Client: The target is the Orn/Lys/Arg decarboxylase major region from Methylocaldum marinum, possibly a single domain of the protein.

Target sequence: MEDRKRTTEARILSHFPEVRTKVLASPEFAAWLSSLTALDVDGETLYLRGGDMLRDKDQVIFEWARQHGLLTDAAISRAMKAEDE

Starting minibinder: MSEAERRRMLRKIDKFFDAVVELIKRKYPNVNTDDLLADVRALDMIARKRPSEKLVEKAAEAIAKKARFMGLDLDEELERLLEEFERQ

Consultant: All the structures and outcomes here are computational predictions about the interface, not measurements.

Client: What do D39->R, I46->L and A59->H do to the starting binder?

Consultant: They are predicted to weaken binding. In the binder's second helix, D39 hydrogen-bonds to target T37, and I46 rests against target D52 and L54. A59, in the third helix, only grazes target L39. The candidate has no reliable placement, so its new contacts are unknown. Reversing the charge at 39 may contribute, but no substitution is isolated.

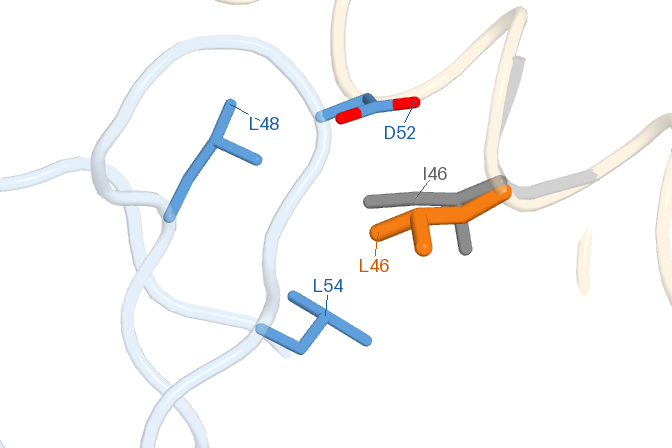
I46->L laid onto the parent's pose near target L48, D52 and L54, with the old side chain gray, the new one orange and target residues blue. Only one of the repeated predictions is pictured each time, with dashes for its possible hydrogen bonds; only those that persist from model to model count as bonds in the text.

Client: What about K49->R with K66->R?

Consultant: This candidate comes out ahead in the prediction and becomes the parent. In the third helix, K66 only brushed target T37, whereas R66 lies against it and hydrogen-bonds to the backbone of target S35. Arginine's broad, donor-rich tip plausibly helps here. Binder D35, A38 and D39 also gain contact with target G50, although binder positions 45 and 49 lose their hold on target D52.

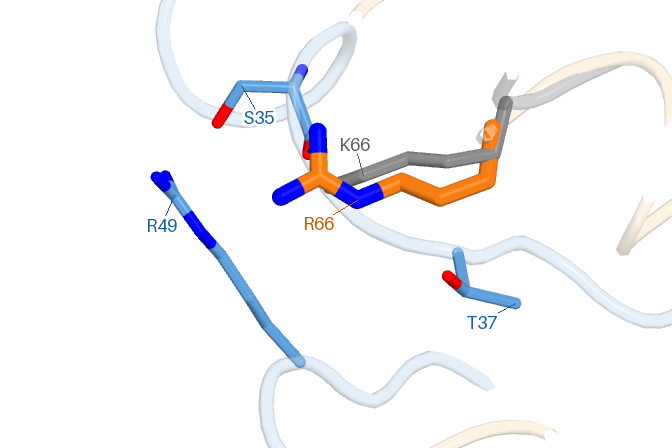
K66->R with target S35, T37 and R49.

Client: Suppose that parent takes A42->Y, R66->A and F69->R.

Consultant: It is expected to be a much weaker binder, with no dependable pose. Binder A42 sits close to target L48 and G51, where a tyrosine ring may not fit. Alanine cannot make R66's side-chain hydrogen bond, and F69's ring no longer covers target S34 and S35. Any of these could matter.

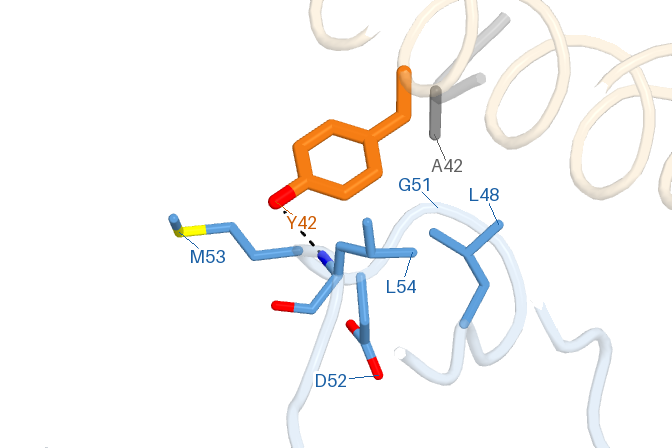
A42->Y with target L48, G51, D52, M53 and L54.

Client: And A42->G alone?

Consultant: That is predicted to strengthen binding, so it is carried forward. Glycine itself only skims target G51 and D52, but its neighbors shift. Binder M45 and I46 settle against target D52, and binder R49 hydrogen-bonds to that residue's backbone, while the contacts with target G50 disappear. Removing the methyl group probably lets the second helix seat closer to target D52.

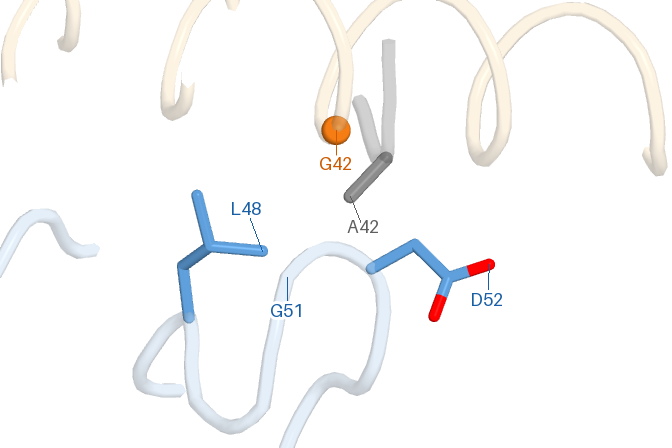
A42->G with target L48, G51 and D52.

Client: How does D39->W fare?

Consultant: It falls far behind in the prediction. Binder D39 hydrogen-bonds to target T37 and touches target L48, while the tryptophan version cannot be placed with confidence. A small carboxylate is a good partner for a threonine hydroxyl. The bulky indole cannot accept that bond in the same way and probably crowds the site.

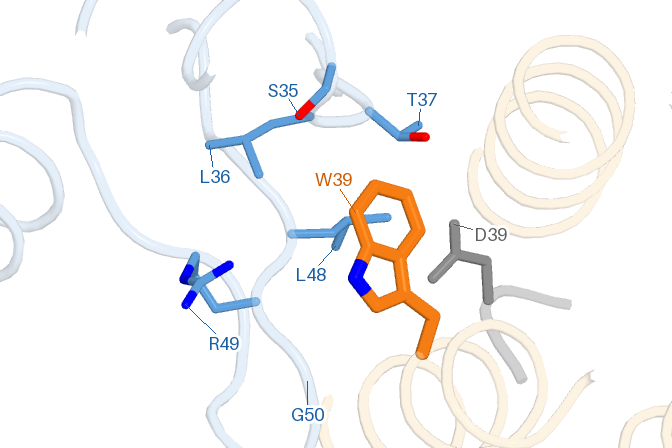
D39->W with target S35, L36, T37, L48, R49 and G50.

Client: What happens with A38->S, R49->A and F69->Y?

Consultant: The candidate is expected to be a weaker binder. Alanine gives up binder R49's salt bridge and backbone hydrogen bond with target D52, which seems the likeliest cost. Serine at 38 loses a faint contact with target G51. Tyrosine at 69 reaches target S34 as well as S35, and binder K58 meets target D40, but these gains apparently do not compensate.

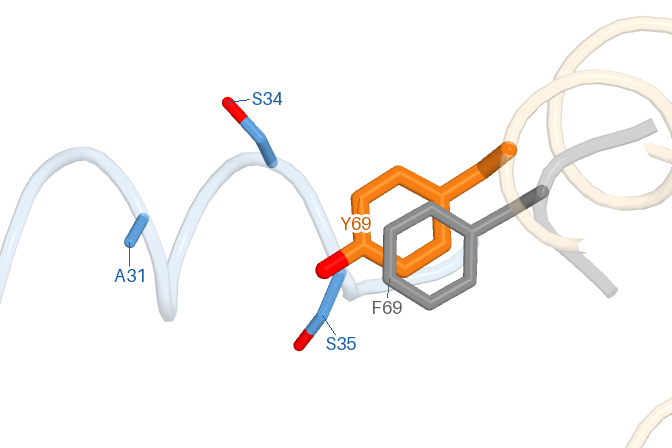
F69->Y with target A31, S34 and S35.

Client: How about A38->K, K58->L and F69->R?

Consultant: Together they are predicted to strengthen binding, giving a new parent. Where binder F69 leaned on target S35, arginine hydrogen-bonds to the backbone of target S34 and L36. Exposed carbonyls suit such a donor. Binder L58 lightly touches target L39, D40 and V41, and K38 has no lasting contact. The arginine is a plausible contributor, though it also appeared in an earlier losing combination and is never changed alone.

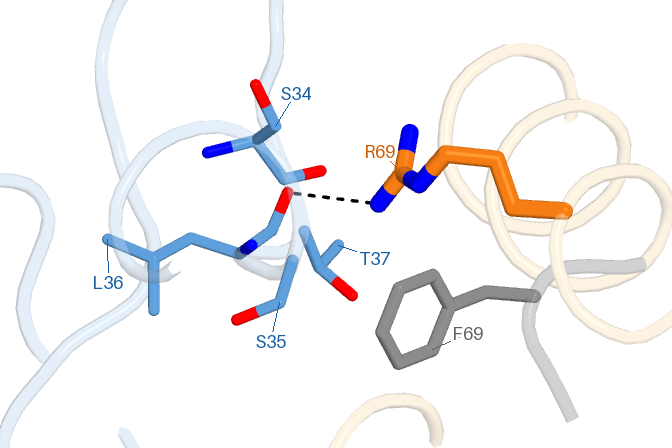
F69->R with target S34, S35, L36 and T37.

Client: What do L43->E and R66->H do?

Consultant: They put the candidate far behind in the prediction, without a trustworthy pose. Binder L43 lies against target L39 and L48, a greasy patch where burying a charge would be costly. Histidine is also shorter than arginine and may miss the hydrogen bond that binder R66 now makes to target T37.

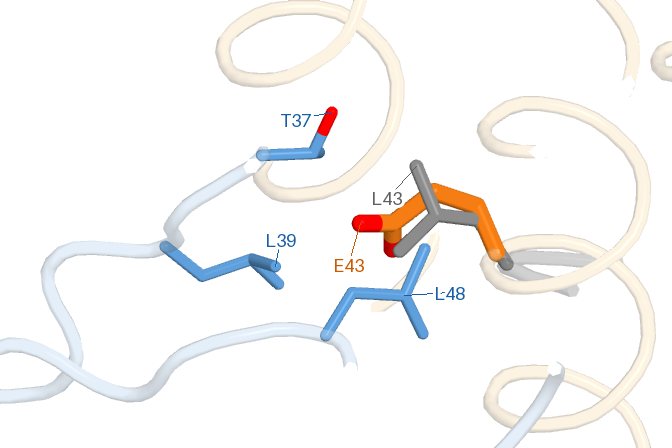
L43->E laid onto the parent's pose, with target T37, L39 and L48.

Client: Consider D39->Y, I46->Y and R49->S.

Consultant: A much weaker binder is expected, and its position on the target is unresolved. These substitutions disturb much of the second helix's grip: D39 on target T37, I46 on target D52 and L54, and R49 on target D52. The rings may be too large, and serine cannot form a salt bridge.

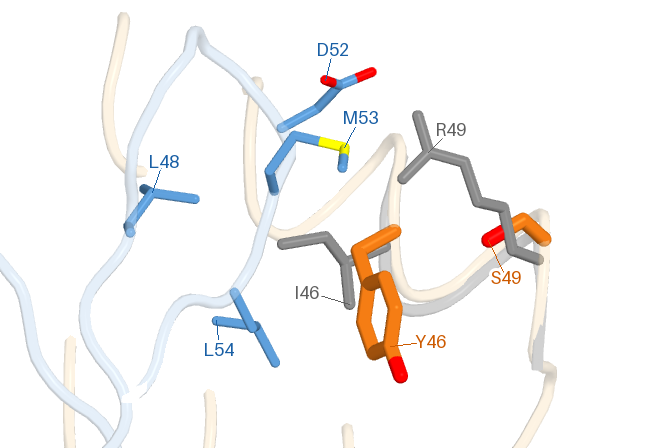
I46->Y and R49->S laid onto the parent's pose, with target L48, D52, M53 and L54.

Client: What of D39->A, A62->V and R69->N?

Consultant: They are predicted to weaken binding sharply, and no clear pose emerges. Alanine removes the carboxylate that bonds to target T37, and asparagine may be too short to reach the backbone of target S34 and L36. Binder A62 already sits against target L39, so branched valine could push the helix away.

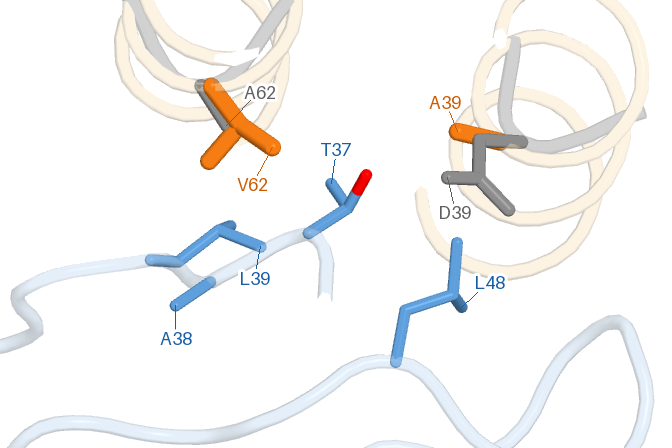
A62->V and D39->A laid onto the parent's pose, with target T37, A38, L39 and L48.

Client: And M45->W, A59->R and R69->W?

Consultant: This set comes out far behind in the prediction, with its placement uncertain. Binder M45 and A59 have only glancing contact with target D52 and L39, respectively, so the effect of enlarging them is hard to read. Tryptophan at 69 probably cannot reproduce arginine's hydrogen bonds to the target backbone.

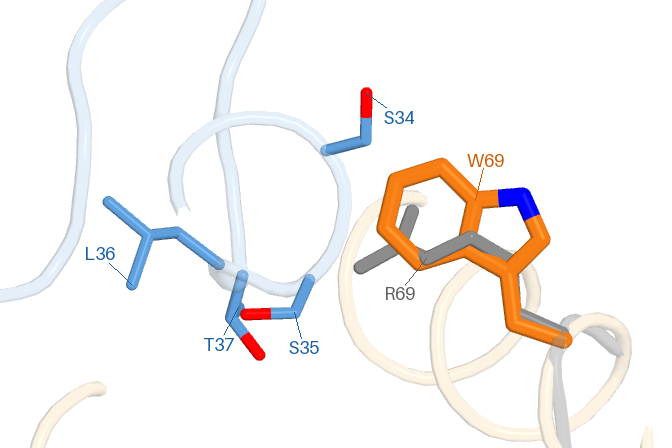
R69->W laid onto the parent's pose, with target S34, S35, L36 and T37.

Client: Where do D39->N, A62->K and R69->Y lead?

Consultant: To what is expected to be a far weaker binder, lacking a credible pose. Asparagine keeps aspartate's size but is a neutral, generally poorer acceptor for target T37. Lysine puts a long, charged chain where alanine met target L39, and tyrosine replaces the arginine that engaged target S34 and L36. Their effects cannot be separated.

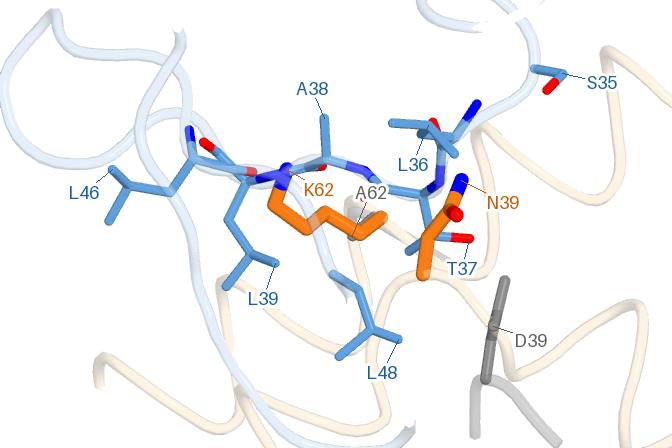
A62->K and D39->N laid onto the parent's pose, with target S35, L36, T37, A38, L39, L46 and L48.

Client: What about D44->Q, A59->E and K65->R?

Consultant: The candidate comes out ahead in the prediction and takes over as the parent. Binder K65 had no persistent contact, but arginine hydrogen-bonds to the backbone of target A38, in a strand. Binder E59 meets target L39 more fully than alanine did, presumably through its methylene groups. Position 44 stays clear of the target. Either new contact could account for the gain.

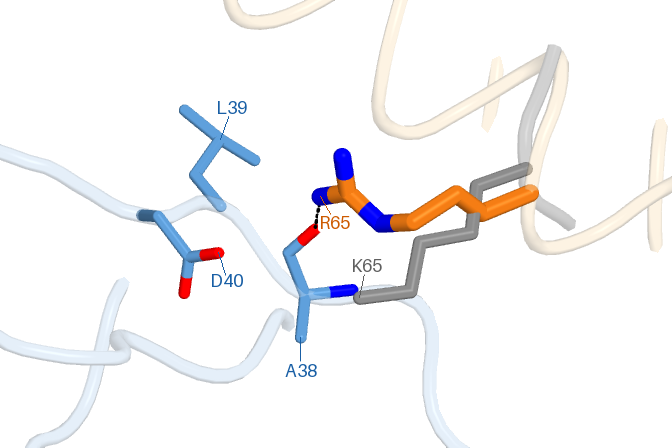
K65->R with target A38, L39 and D40.

Client: How do D39->A, L58->S and R66->K fare?

Consultant: They are predicted to weaken binding greatly. Alanine at 39 loses the hydrogen bond to target T37 and hardly reaches target L48, and binder R69 loses its close fit against target S34. Lysine at 66 still bonds to target T37, and serine at 58 gains a bond to the backbone of target D40. That leaves the missing aspartate as the main suspect.

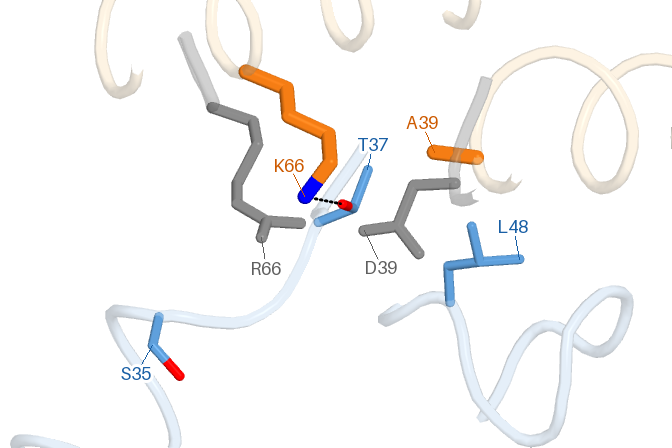
D39->A and R66->K with target S35, T37 and L48.

Client: Suppose the parent takes L43->F, E59->I and A62->T.

Consultant: It drops far behind in the prediction, and the pose becomes unreliable. Binder L43 touches target L48, while E59 and A62 flank target L39. Those leucines might seem to invite more hydrophobic bulk, but a rigid ring and branched side chains may be the wrong shapes for the space.

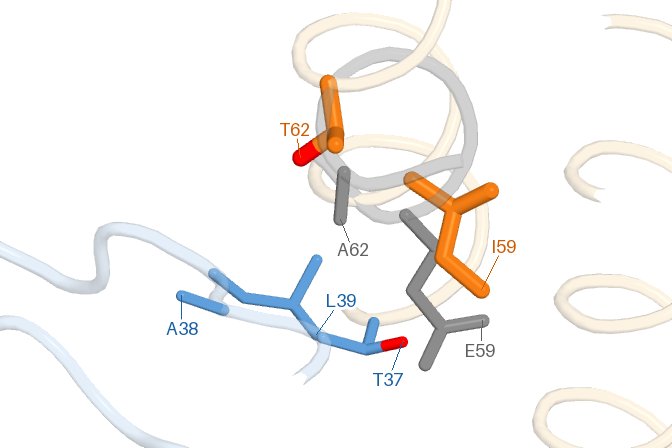
A62->T and E59->I with target T37, A38 and L39.

Client: And A62->W with R66->K?

Consultant: This pair is expected to make a much weaker binder, with no settled placement. Lysine at 66 could still bond to target T37 in an earlier candidate, so suspicion falls more on the tryptophan. It probably cannot fit where binder A62 meets target L39.

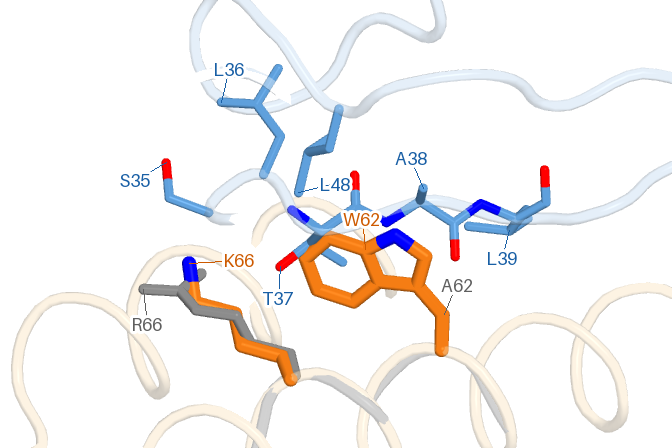
A62->W and R66->K laid onto the parent's pose, with target S35, L36, T37, A38, L39 and L48.

Client: What does R49->E do by itself?

Consultant: It is predicted to weaken binding severely. Binder R49 forms a salt bridge with target D52 and hydrogen-bonds to its backbone, whereas glutamate keeps no stable contact. It can supply neither interaction and likely repels the aspartate, which argues for a positive charge here.

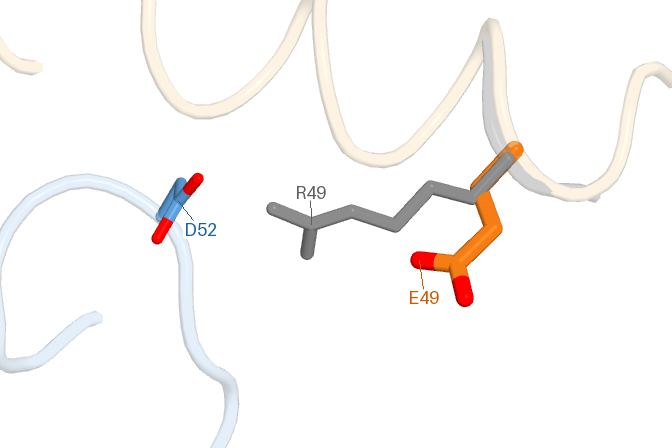
R49->E with target D52.

Client: How about D39->N, L55->F and R66->H?

Consultant: The candidate lands far behind in the prediction, with no convincing pose. Binder D39 and R66 both hydrogen-bond to target T37, so altering them together may loosen both helices at one spot. Binder L55 only brushes target L39, and the contacts say little about phenylalanine there.

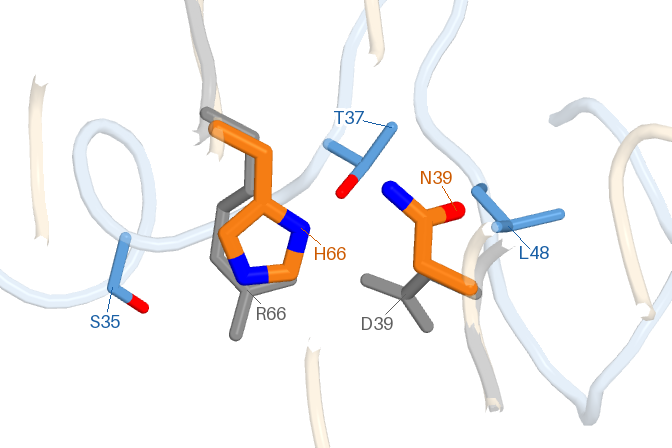
D39->N and R66->H laid onto the parent's pose, with target S35, T37 and L48.

Client: And I46->T, L55->V and E59->Y?

Consultant: A much weaker binder is expected, and its pose is in doubt. Binder I46 spans target D52, M53 and L54, and smaller, polar threonine would probably cover them less well. The other substitutions reshape the binder around target L39 and may also contribute.

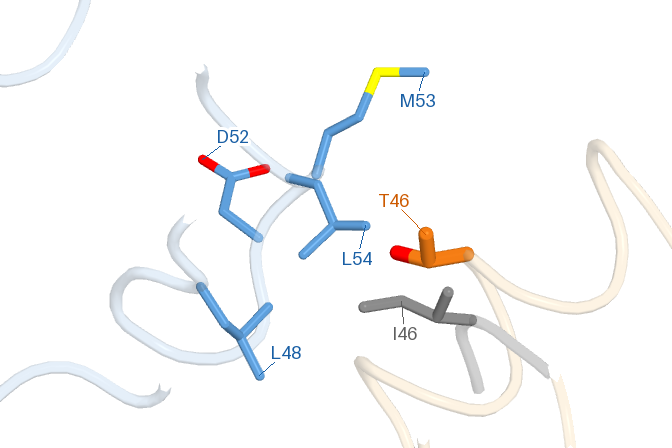
I46->T with target L48, D52, M53 and L54.

Client: Which design is best overall?

Consultant: The one that accumulates A38->K, A42->G, D44->Q, K49->R, K58->L, A59->E, K65->R, K66->R and F69->R. It comes out far ahead of the start in the prediction, with a confidently modelled interface.

Its sequence is: MSEAERRRMLRKIDKFFDAVVELIKRKYPNVNTDDLLKDVRGLQMIARRRPSEKLVELEAEAIARRARRMGLDLDEELERLLEEFERQ

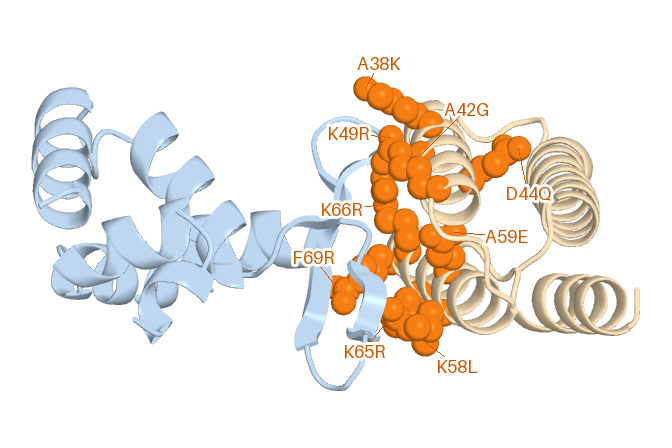
The whole final complex, with the target pale blue, the binder pale orange and side chains that differ from the start as orange spheres.

Client: So what does this target want from a binder?

Consultant: In the binder's second helix, the predictions favor aspartate at 39 to hydrogen-bond with target T37, and arginine at 49 to pair with target D52. Between them, they favor glycine at 42, leucine at 43 against target L48, and isoleucine at 46 across target D52, M53 and L54.

In the third helix, they favor arginines at 65, 66 and 69, donating hydrogen bonds to target T37 and the backbone of target A38 and S34. Target L39 is met by a small alanine at binder 62 and a flexible glutamate at 59. Most of these preferences are inferred from combined substitutions.

The clearest things to avoid, each shown alone, are tryptophan at binder 39 and a negative charge at 49. More tentatively, the predictions discourage any other replacement of binder D39, added bulk at 42 or 62, and a charge or ring at 43.